Designing a nanobody against a DUF2442 domain protein

The target is a DUF2442 domain-containing protein, or possibly one domain of it, from an unclassified member of Candidatus Hydrogenedentes. Its site combines hydrophobic helix surfaces, a short strand and nearby loops, with several acidic side chains among them.

Target sequence: MIRIVEAKAHDDYTVSLVFEDGVQGVVDLSHLKDKGLFHAWSDKTFFLSLQLGGDGALRWGEDIEICPDALYLRVTGKTPEDLFSIPIPETTHA

Starting nanobody (VHH): QVQLVESGGGLVQSGDSLRLSCTASGRTFSIDRNGWYRQAPGKRRELVADILEDGSTRYADSVKGRFTISRDNTKDTVYLQMNSLKPEDTAVYYCNAVDFELLMRYWGKGTQVTVSS

In silico complex, binder last:
């Protein structure tokens, strides 16, 4: 599974991302702020309080966890099937 | 809001089979990917298998040929059929769901699987 290694939220509801494979990008999350639990982002200070978890996922408080693979697809333009055509990596043999 | 409920865990002997179930409840949304993860004591949570809405599957090498993930969209349920269980399969098994439109990831609370020799 892909992990986010750096993340920073911005005032315009975008988030800058670096993934462990070196992919970088900015995603616009503004379309979510009126949907369900994301209404909490109406408080801009809360949106800016973004936390990067040790598992490489993004979290706001206890209720919002954004999937790093979903963000990777947004940054790269790949489809879910593109991820599945690549085997689960065996990245460490040492 | 969204709840994932695992069932089917337990204590079994080496060579036995178990079937885990995970049912989503509490809302209507599109589940684009379901997964089973496991975490043994002192180890990181690892992906065991996942399945896309179109039926595409992936498996960790350690479970290929023994485990089968499947999904019943009419019941909002994902299954993990675990055959030829080994003591090394002992872990807490977590169900996972991802909505790629909302970008959200949801976890179950886990179910213990213990395989005695």
């Amino acid at each position: 599974m892909i992990r986010i290694v750096e993340a920073k939220a911005h005032d315009d509801y975008t988030v800058s991302l670096v993934f462990e494979d070196g992919v970088q990008g900015v995603v616009d999350l503004s379309h979510l702020k009126d949907k369900g639990l994301f209404h909490a982002w109406s408080d801009k200070t809360f949106f800016l309080s973004l936390q990067l978890g040790g598992d490489g996922a993004l979290r706001w408080g206890e209720d919002i966890e954004i999937c790093p693979d979903a963000l990777y697809l947004r940054v790269t333009g790949k489809t879910p099937e593109d991820l599945f055509s690549i085997p689960i990596p065996e990245t460490t043999h040492a | 809001q969204v709840q994932l409920v695992e069932s089917g865990g337990g204590l079994v002997q080496s060579g036995d089979s178990l079937r885990l179930s995970c049912t989503a409840s509490g809302r209507t949304f599109s589940i684009d990917r379901n997964g089973w993860y496991r975490q043994a004591p002192g180890k990181r949570r690892e992906l065991v298998a996942d399945i896309l809405e179109d039926g595409s599957t992936r498996y960790a090498d350690s479970v290929k040929g023994r485990f089968t993930i499947s999904r019943d969209n009419t019941k909002d349920t994902v299954y993990l059929q675990m055959n030829s269980l080994k003591p090394e399969d002992t872990a807490v098994y977590y169900c996972n769901a991802v909505d790629f439109e909302l970008l959200m990831r949801y976890w179950g609370k886990g179910t213990q699987v213990t395989v005695s020799s």

All structures and binding effects here are computational predictions, not measurements. Numbering is sequential along each chain and follows no antibody scheme. Changes are always in the binder, and each step starts from the best design so far, the current lead.

Step 1. Serine 56 to proline comes with methionine 104 to leucine. Ser56, in CDR2, rests on target Phe84, and Met104, in CDR3, on target Phe38 and Ile64. The pair appears to improve predicted binding and is carried forward. Pro56 keeps Phe84 and Leu104 keeps only Phe38, while binder Phe100 loses a backbone hydrogen bond to target Arg74. The contacts don't explain the gain, though proline may stiffen CDR2 usefully.

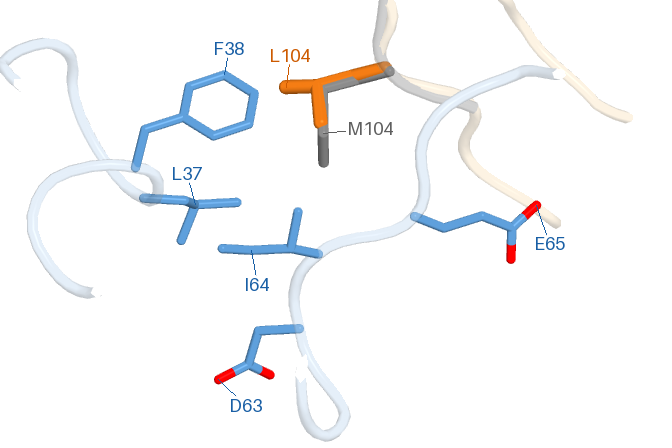
Methionine 104 to leucine, with the old side chain gray, the new one orange, and target residues including Phe38 and Ile64 blue. These views use one predicted model apiece and draw its polar contacts as dashes; a bond that most other predictions lack is treated as absent in the text.

Step 2. Threonine 57 to valine comes with phenylalanine 100 to leucine. Thr57 (CDR2) grazes target Phe84, and Phe100 (CDR3) lies against target Ala70, Leu73 and Pro80. Grafting these onto the current lead leaves its predicted grip about the same, so neither is kept. Val57 still grazes Phe84, and Leu100 meets the same partners and regains the Arg74 bond, suggesting that this patch doesn't require a ring.

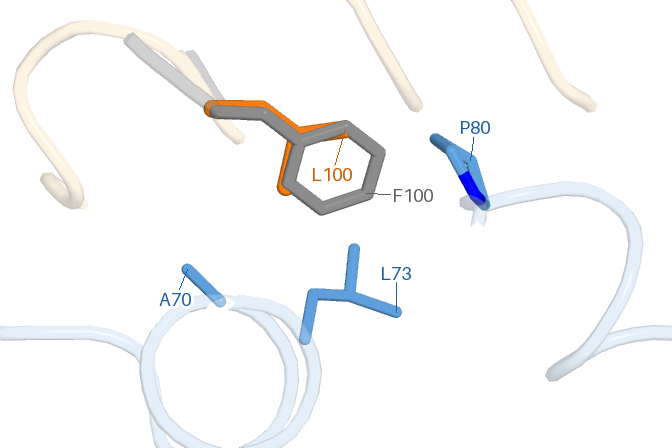
Phenylalanine 100 to leucine, beside target Ala70, Leu73 and Pro80.

Step 3. Threonine 57 to proline and arginine 105 to lysine join phenylalanine 100 to leucine. Arg105 (CDR3) forms salt bridges with target Asp55 and Glu65, lies along Glu65 and Cys67, and pairs with the Glu65 backbone. Introduced into the binder, these give a predicted affinity that is severely compromised. Lys105 keeps the packing and backbone bond but no salt bridges, and binder Asp50, Pro56 and Pro57 come off target Phe84. Proline may distort CDR2, though the lysine could share the blame.

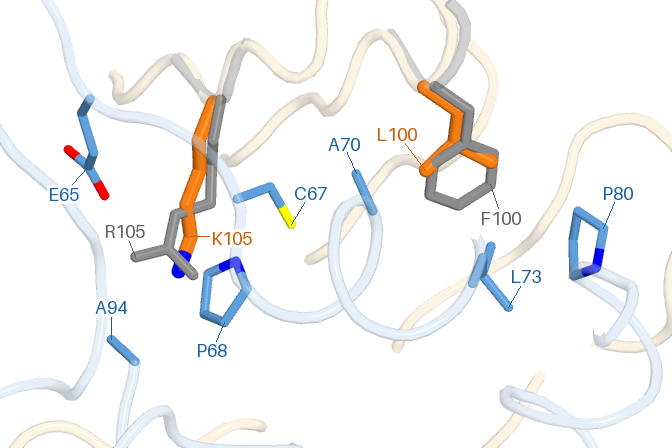
Arginine 105 to lysine and phenylalanine 100 to leucine, with target Glu65, Cys67 and Leu73.

Step 4. Leucine 52 to phenylalanine is paired with phenylalanine 100 to leucine. Leu52 (CDR2) nestles against target Pro80, Glu81 and Phe84. The pair appears to impair predicted binding greatly. Phe52 keeps Pro80 and Phe84 but loses Glu81. Since Leu100 is tolerated in step 2, the likelier cause is a ring that fits poorly at 52.

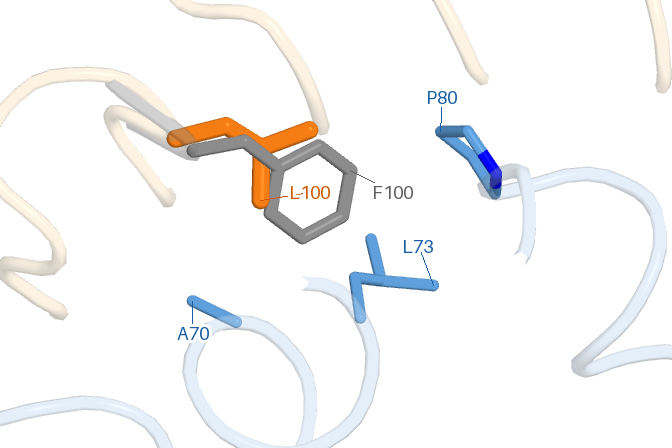
Phenylalanine 100 to leucine, shown against target Ala70, Leu73 and Pro80.

Step 5. Arginine 33 to glutamine accompanies aspartate 54 to serine. Arg33 (CDR1) touches target Phe84 and forms a salt bridge with target Asp69, while Asp54 (CDR2) sits near the like charge of target Glu81. Grafting both onto the current lead leaves its modelled grip essentially unchanged, and the lead stays. Gln33 retains only Phe84, and Ser54 hydrogen-bonds to Glu81. Relief from repulsion may offset the lost salt bridge.

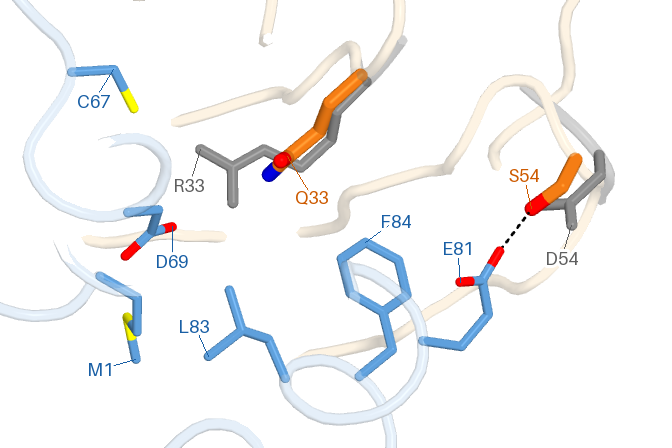
Arginine 33 to glutamine and aspartate 54 to serine, with target Asp69, Glu81 and Phe84.

Step 6. The changes are aspartate 54 to asparagine, threonine 57 to valine and leucine 104 to phenylalanine, at positions next to target Glu81, Phe84 and Phe38 respectively. Together they give a computed affinity that is much weaker. Asn54 hydrogen-bonds to Glu81 and Phe104 stays on Phe38, but binder Arg105 loses its packing and backbone bond with target Glu65. The bulkier Phe104 may lever its neighbor off the target strand.

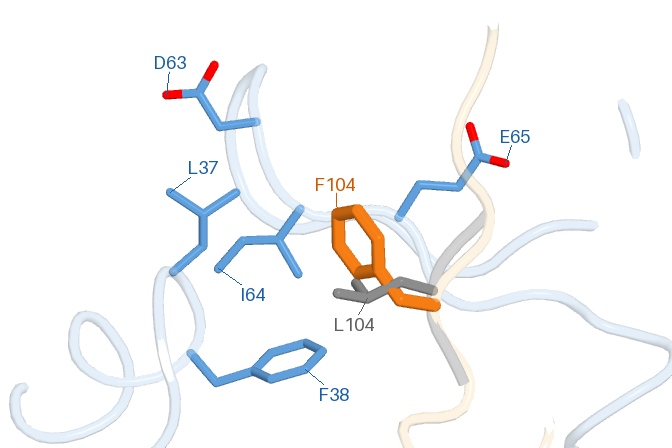
Leucine 104 to phenylalanine, near target Leu37, Phe38 and Glu65.

Step 7. This step combines arginine 33 to leucine, tyrosine 59 to arginine and phenylalanine 100 to tyrosine. Arg33 pairs with target Asp69, Tyr59 (CDR2) brushes target Ile88, and Phe100 covers the patch around target Leu73. The combination appears to impair predicted binding. Tyr100 keeps the same partners, but Leu33 loses Asp69, and binder Arg58 loses a hydrogen bond to the target Ile86 backbone. Those uncompensated polar losses are a plausible cause.

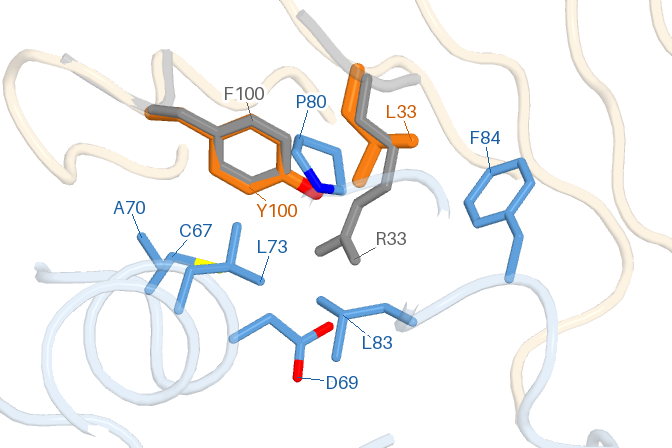
Phenylalanine 100 to tyrosine and arginine 33 to leucine, with target Asp69, Leu73 and Phe84.

Step 8. Arginine 33 to glutamate and leucine 104 to phenylalanine replace the partners of target Asp69 and Phe38. Grafting them onto the current lead sharply loosens its predicted grip. Glu33 puts a negative charge beside Asp69, and binder Arg58 takes up a salt bridge there while losing its bonds to the target backbone at Leu83 and Ile86. Phe104 adds target Leu37. Repulsion probably contributes, but Phe104 is also a suspect after step 6.

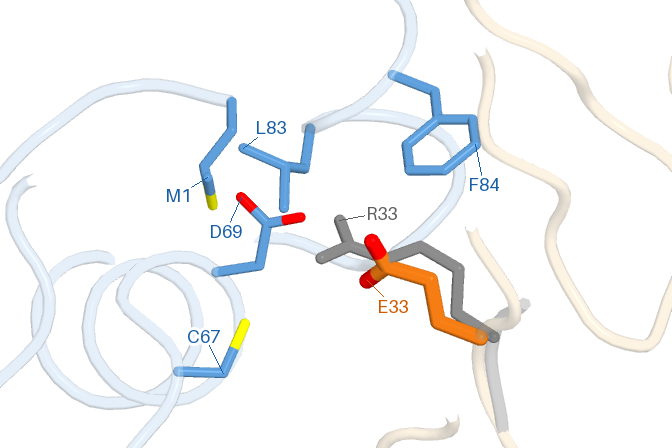
Arginine 33 to glutamate, near target Asp69, Leu83 and Phe84.

Step 9. Arginine 105 to phenylalanine comes with tyrosine 106 to leucine. Arg105 holds the target strand at Glu65, whereas its CDR3 neighbor Tyr106 has no lasting contact. Introduced together, they give a predicted affinity that is compromised. Leu106 stays out of contact, and Phe105 lies across target Glu65, Ile66 and Cys67 without the salt bridges. The backbone bonds from binder 105 to Glu65 and binder Leu103 to Cys67 also vanish, suggesting that packing cannot replace strand pairing.

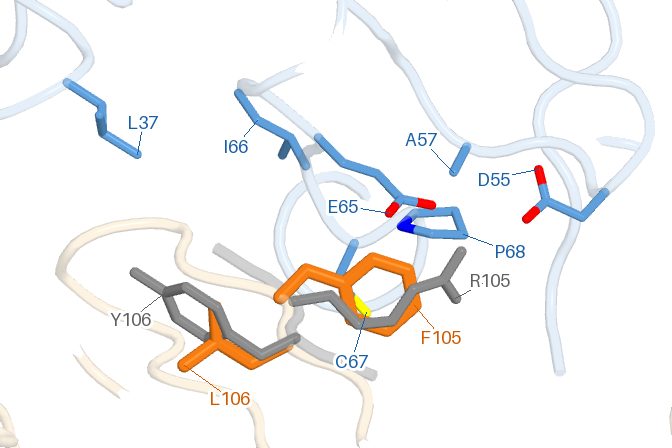
Arginine 105 to phenylalanine and tyrosine 106 to leucine, with target Glu65, Ile66 and Cys67.

Step 10. Leucine 52 to proline is tried with tyrosine 59 to arginine. Leu52 sits on target Pro80, Glu81 and Phe84, and Tyr59 skims target Ile88. These changes appear to weaken modelled binding. Neither new residue holds a steady contact, and binder Asp50 slips off Phe84. Losing leucine's hydrophobic packing is the simplest explanation.

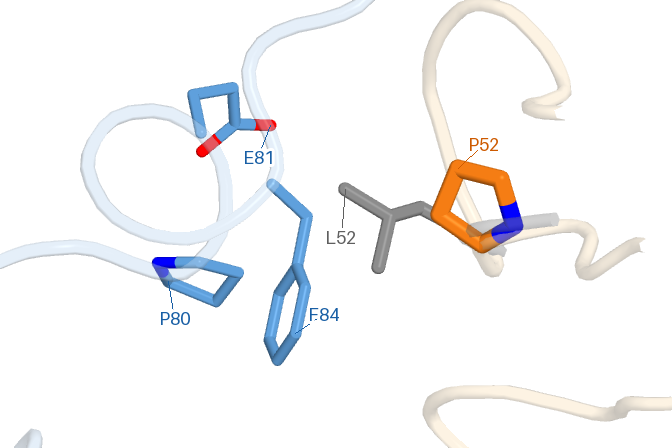
Leucine 52 to proline, with target Pro80, Glu81 and Phe84.

Step 11. Isoleucine 51 to leucine and leucine 52 to methionine alter adjacent CDR2 residues, the first only just reaching target Phe84 and the second seated against it. Grafting them onto the current lead loosens its predicted grip. Leu51 remains peripheral, while Met52 keeps target Pro80 and Phe84 but misses Glu81. Leucine's branched shape may matter at 52, beyond its hydrophobicity.

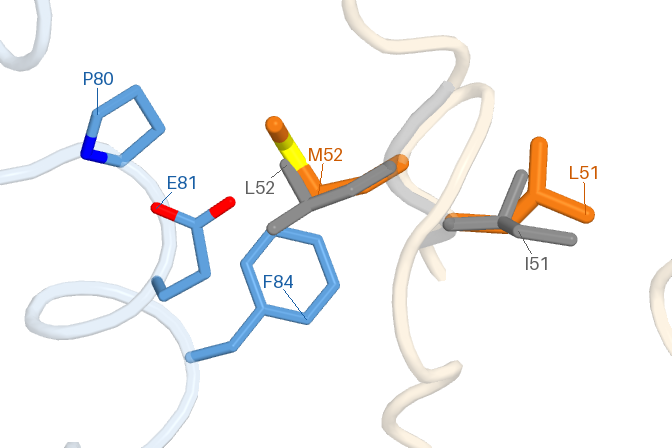
Leucine 52 to methionine and isoleucine 51 to leucine, with target Pro80, Glu81 and Phe84.

Step 12. Proline 56 to leucine comes with leucine 102 to isoleucine. Pro56 leans on target Phe84, and Leu102 (CDR3) lightly touches target Leu32, Lys35 and Phe38. In the binder, they give an expected affinity that is roughly conserved, and neither is kept. Leu56 adds target Glu81 and Ile102 settles on Leu32, while binder Arg33 loses packing against target Asp69. Both positions seem to allow some hydrophobic variation.

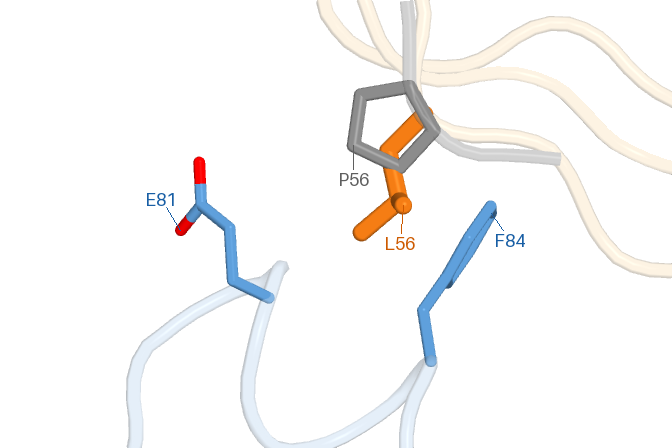
Proline 56 to leucine, beside target Glu81 and Phe84.

Step 13. The changes are arginine 33 to aspartate, leucine 52 to methionine and leucine 102 to valine. The old residues respectively pair with target Asp69, sit on the target's Pro80 helix and skim target Leu32. The set appears to impair predicted binding severely. Asp33 has no salt bridge and scarcely reaches target Phe84, Met52 again misses target Glu81, and Val102 stays marginal. An acid at 33 probably compounds the cost of methionine.

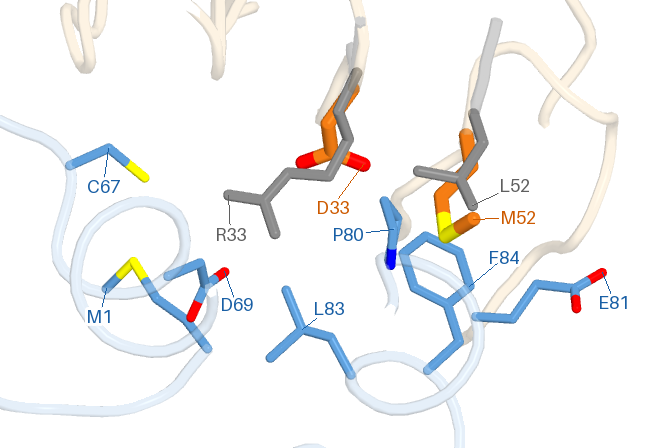
Leucine 52 to methionine and arginine 33 to aspartate, with target Asp69, Pro80 and Phe84.

Step 14. Aspartate 54 to asparagine is paired with phenylalanine 100 to tryptophan. Asp54 faces target Glu81, and Phe100 covers target Ala70, Leu73 and Pro80. Grafting both onto the current lead improves its predicted grip, and they are carried forward. Asn54 hydrogen-bonds to Glu81. Trp100 keeps the old partners, reaches target Asp69 and restores the backbone bond to target Arg74, although binder Arg33 loses some packing. The broader ring and the removal of a repelling charge could each help.

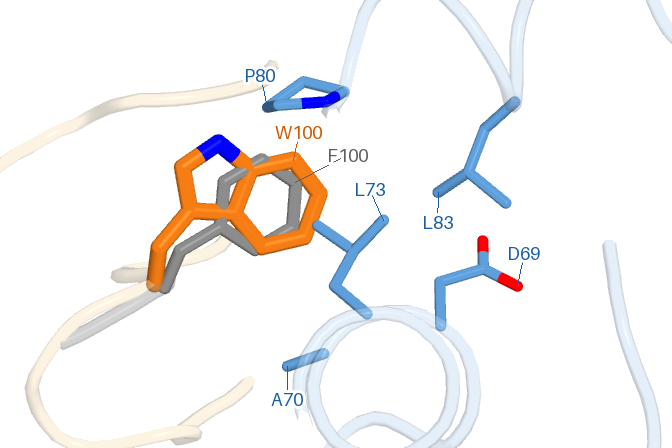
Phenylalanine 100 to tryptophan, among target Asp69, Ala70, Leu73, Pro80 and Leu83.

Step 15. Aspartate 50 to glutamate, isoleucine 51 to lysine and arginine 105 to isoleucine come together. Asp50 (CDR2) rests on target Phe84, which Ile51 grazes. Arg105 bridges to target Asp55 and Glu65 but also lies near the target's positive Arg59. Introduced into the binder, these give a predicted affinity that is improved, and all are kept. Ile105 preserves the strand packing and backbone bond and adds target Met1. Glu50 stays on Phe84, close to target Asp69, and Lys51 makes no stable contact. Binder framework residues Tyr37 and Glu46 gain hydrogen bonds to target Met1 and Thr91, while Asn54 loses its bond to target Glu81. The new contacts may outweigh the lost salt bridges, but no single change can take the credit.

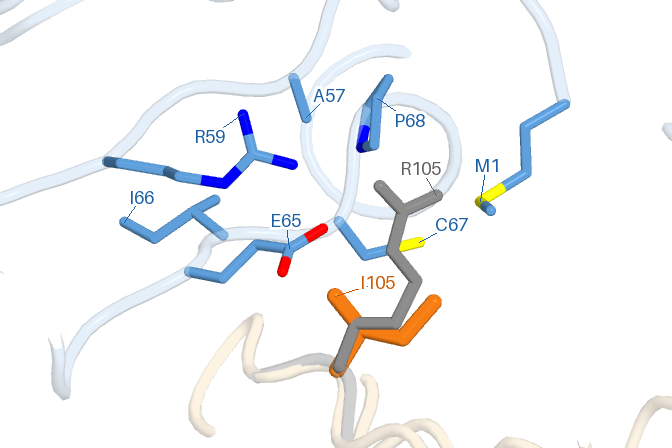
Arginine 105 to isoleucine, with target Met1, Arg59, Glu65 and Cys67.

Step 16. Leucine 52 to proline, threonine 57 to valine and leucine 102 to histidine are combined. Leu52 holds target Pro80, Glu81 and Phe84, while the other two touch the target only lightly. The changes appear to impair computed binding greatly. His102 meets target Phe38, but Pro52 retains only Phe84, which binder Glu50 and Val57 leave. As in step 10, proline probably unsettles CDR2, though histidine may contribute.

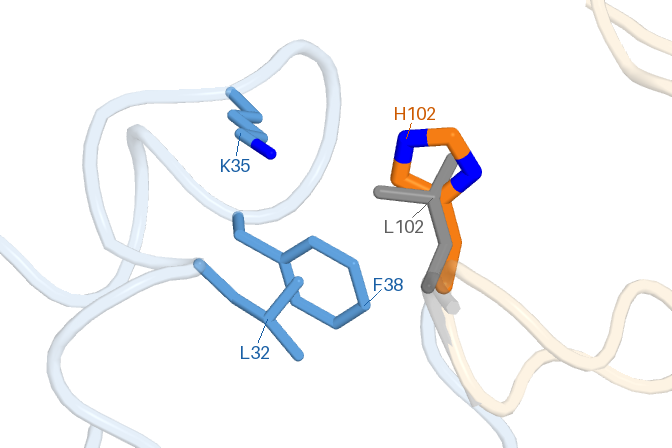
Leucine 102 to histidine, near target Leu32, Lys35 and Phe38.

The best design overall comes from step 15 and is predicted to bind far better than the start. It carries Glu50, Lys51, Asn54, Pro56, Trp100, Leu104 and Ile105.

Final sequence: QVQLVESGGGLVQSGDSLRLSCTASGRTFSIDRNGWYRQAPGKRRELVAEKLENGPTRYADSVKGRFTISRDNTKDTVYLQMNSLKPEDTAVYYCNAVDWELLLIYWGKGTQVTVSS

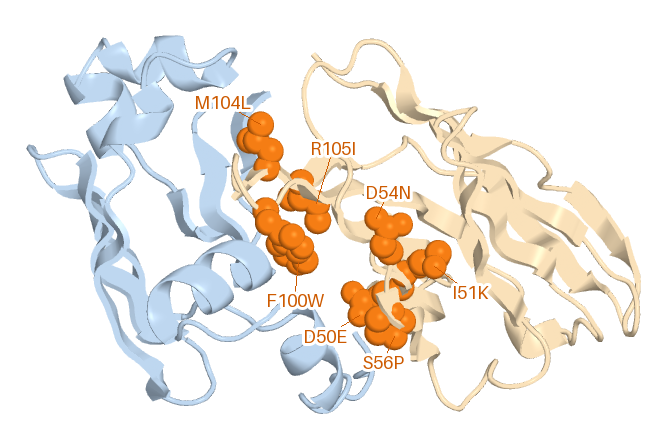
The final complex, with the target pale blue, the binder pale orange and side chains that differ from the start as orange spheres.

The predictions favor a CDR3 that pairs with the target strand, through backbone bonds from binder Leu103 to target Cys67 and from binder 105 to target Glu65. Position 105 needs no charge, as isoleucine serves well, while designs with phenylalanine at 104 or 105 fare worse. Leucine at 104 suits target Phe38, and 100 takes a sizable hydrophobic residue, with tryptophan covering the most of the patch around target Leu73.

In CDR2 they favor packing around target Phe84, above all with leucine at 52, since every design that replaces it falls behind. Proline suits 56 but looks risky at 52 and 57, and a neutral polar residue at 54 seems preferable beside target Glu81. At binder 33 they favor keeping arginine opposite target Asp69, with glutamine possibly tolerable and acids best avoided. Because the changes all come in groups, each of these preferences remains an inference.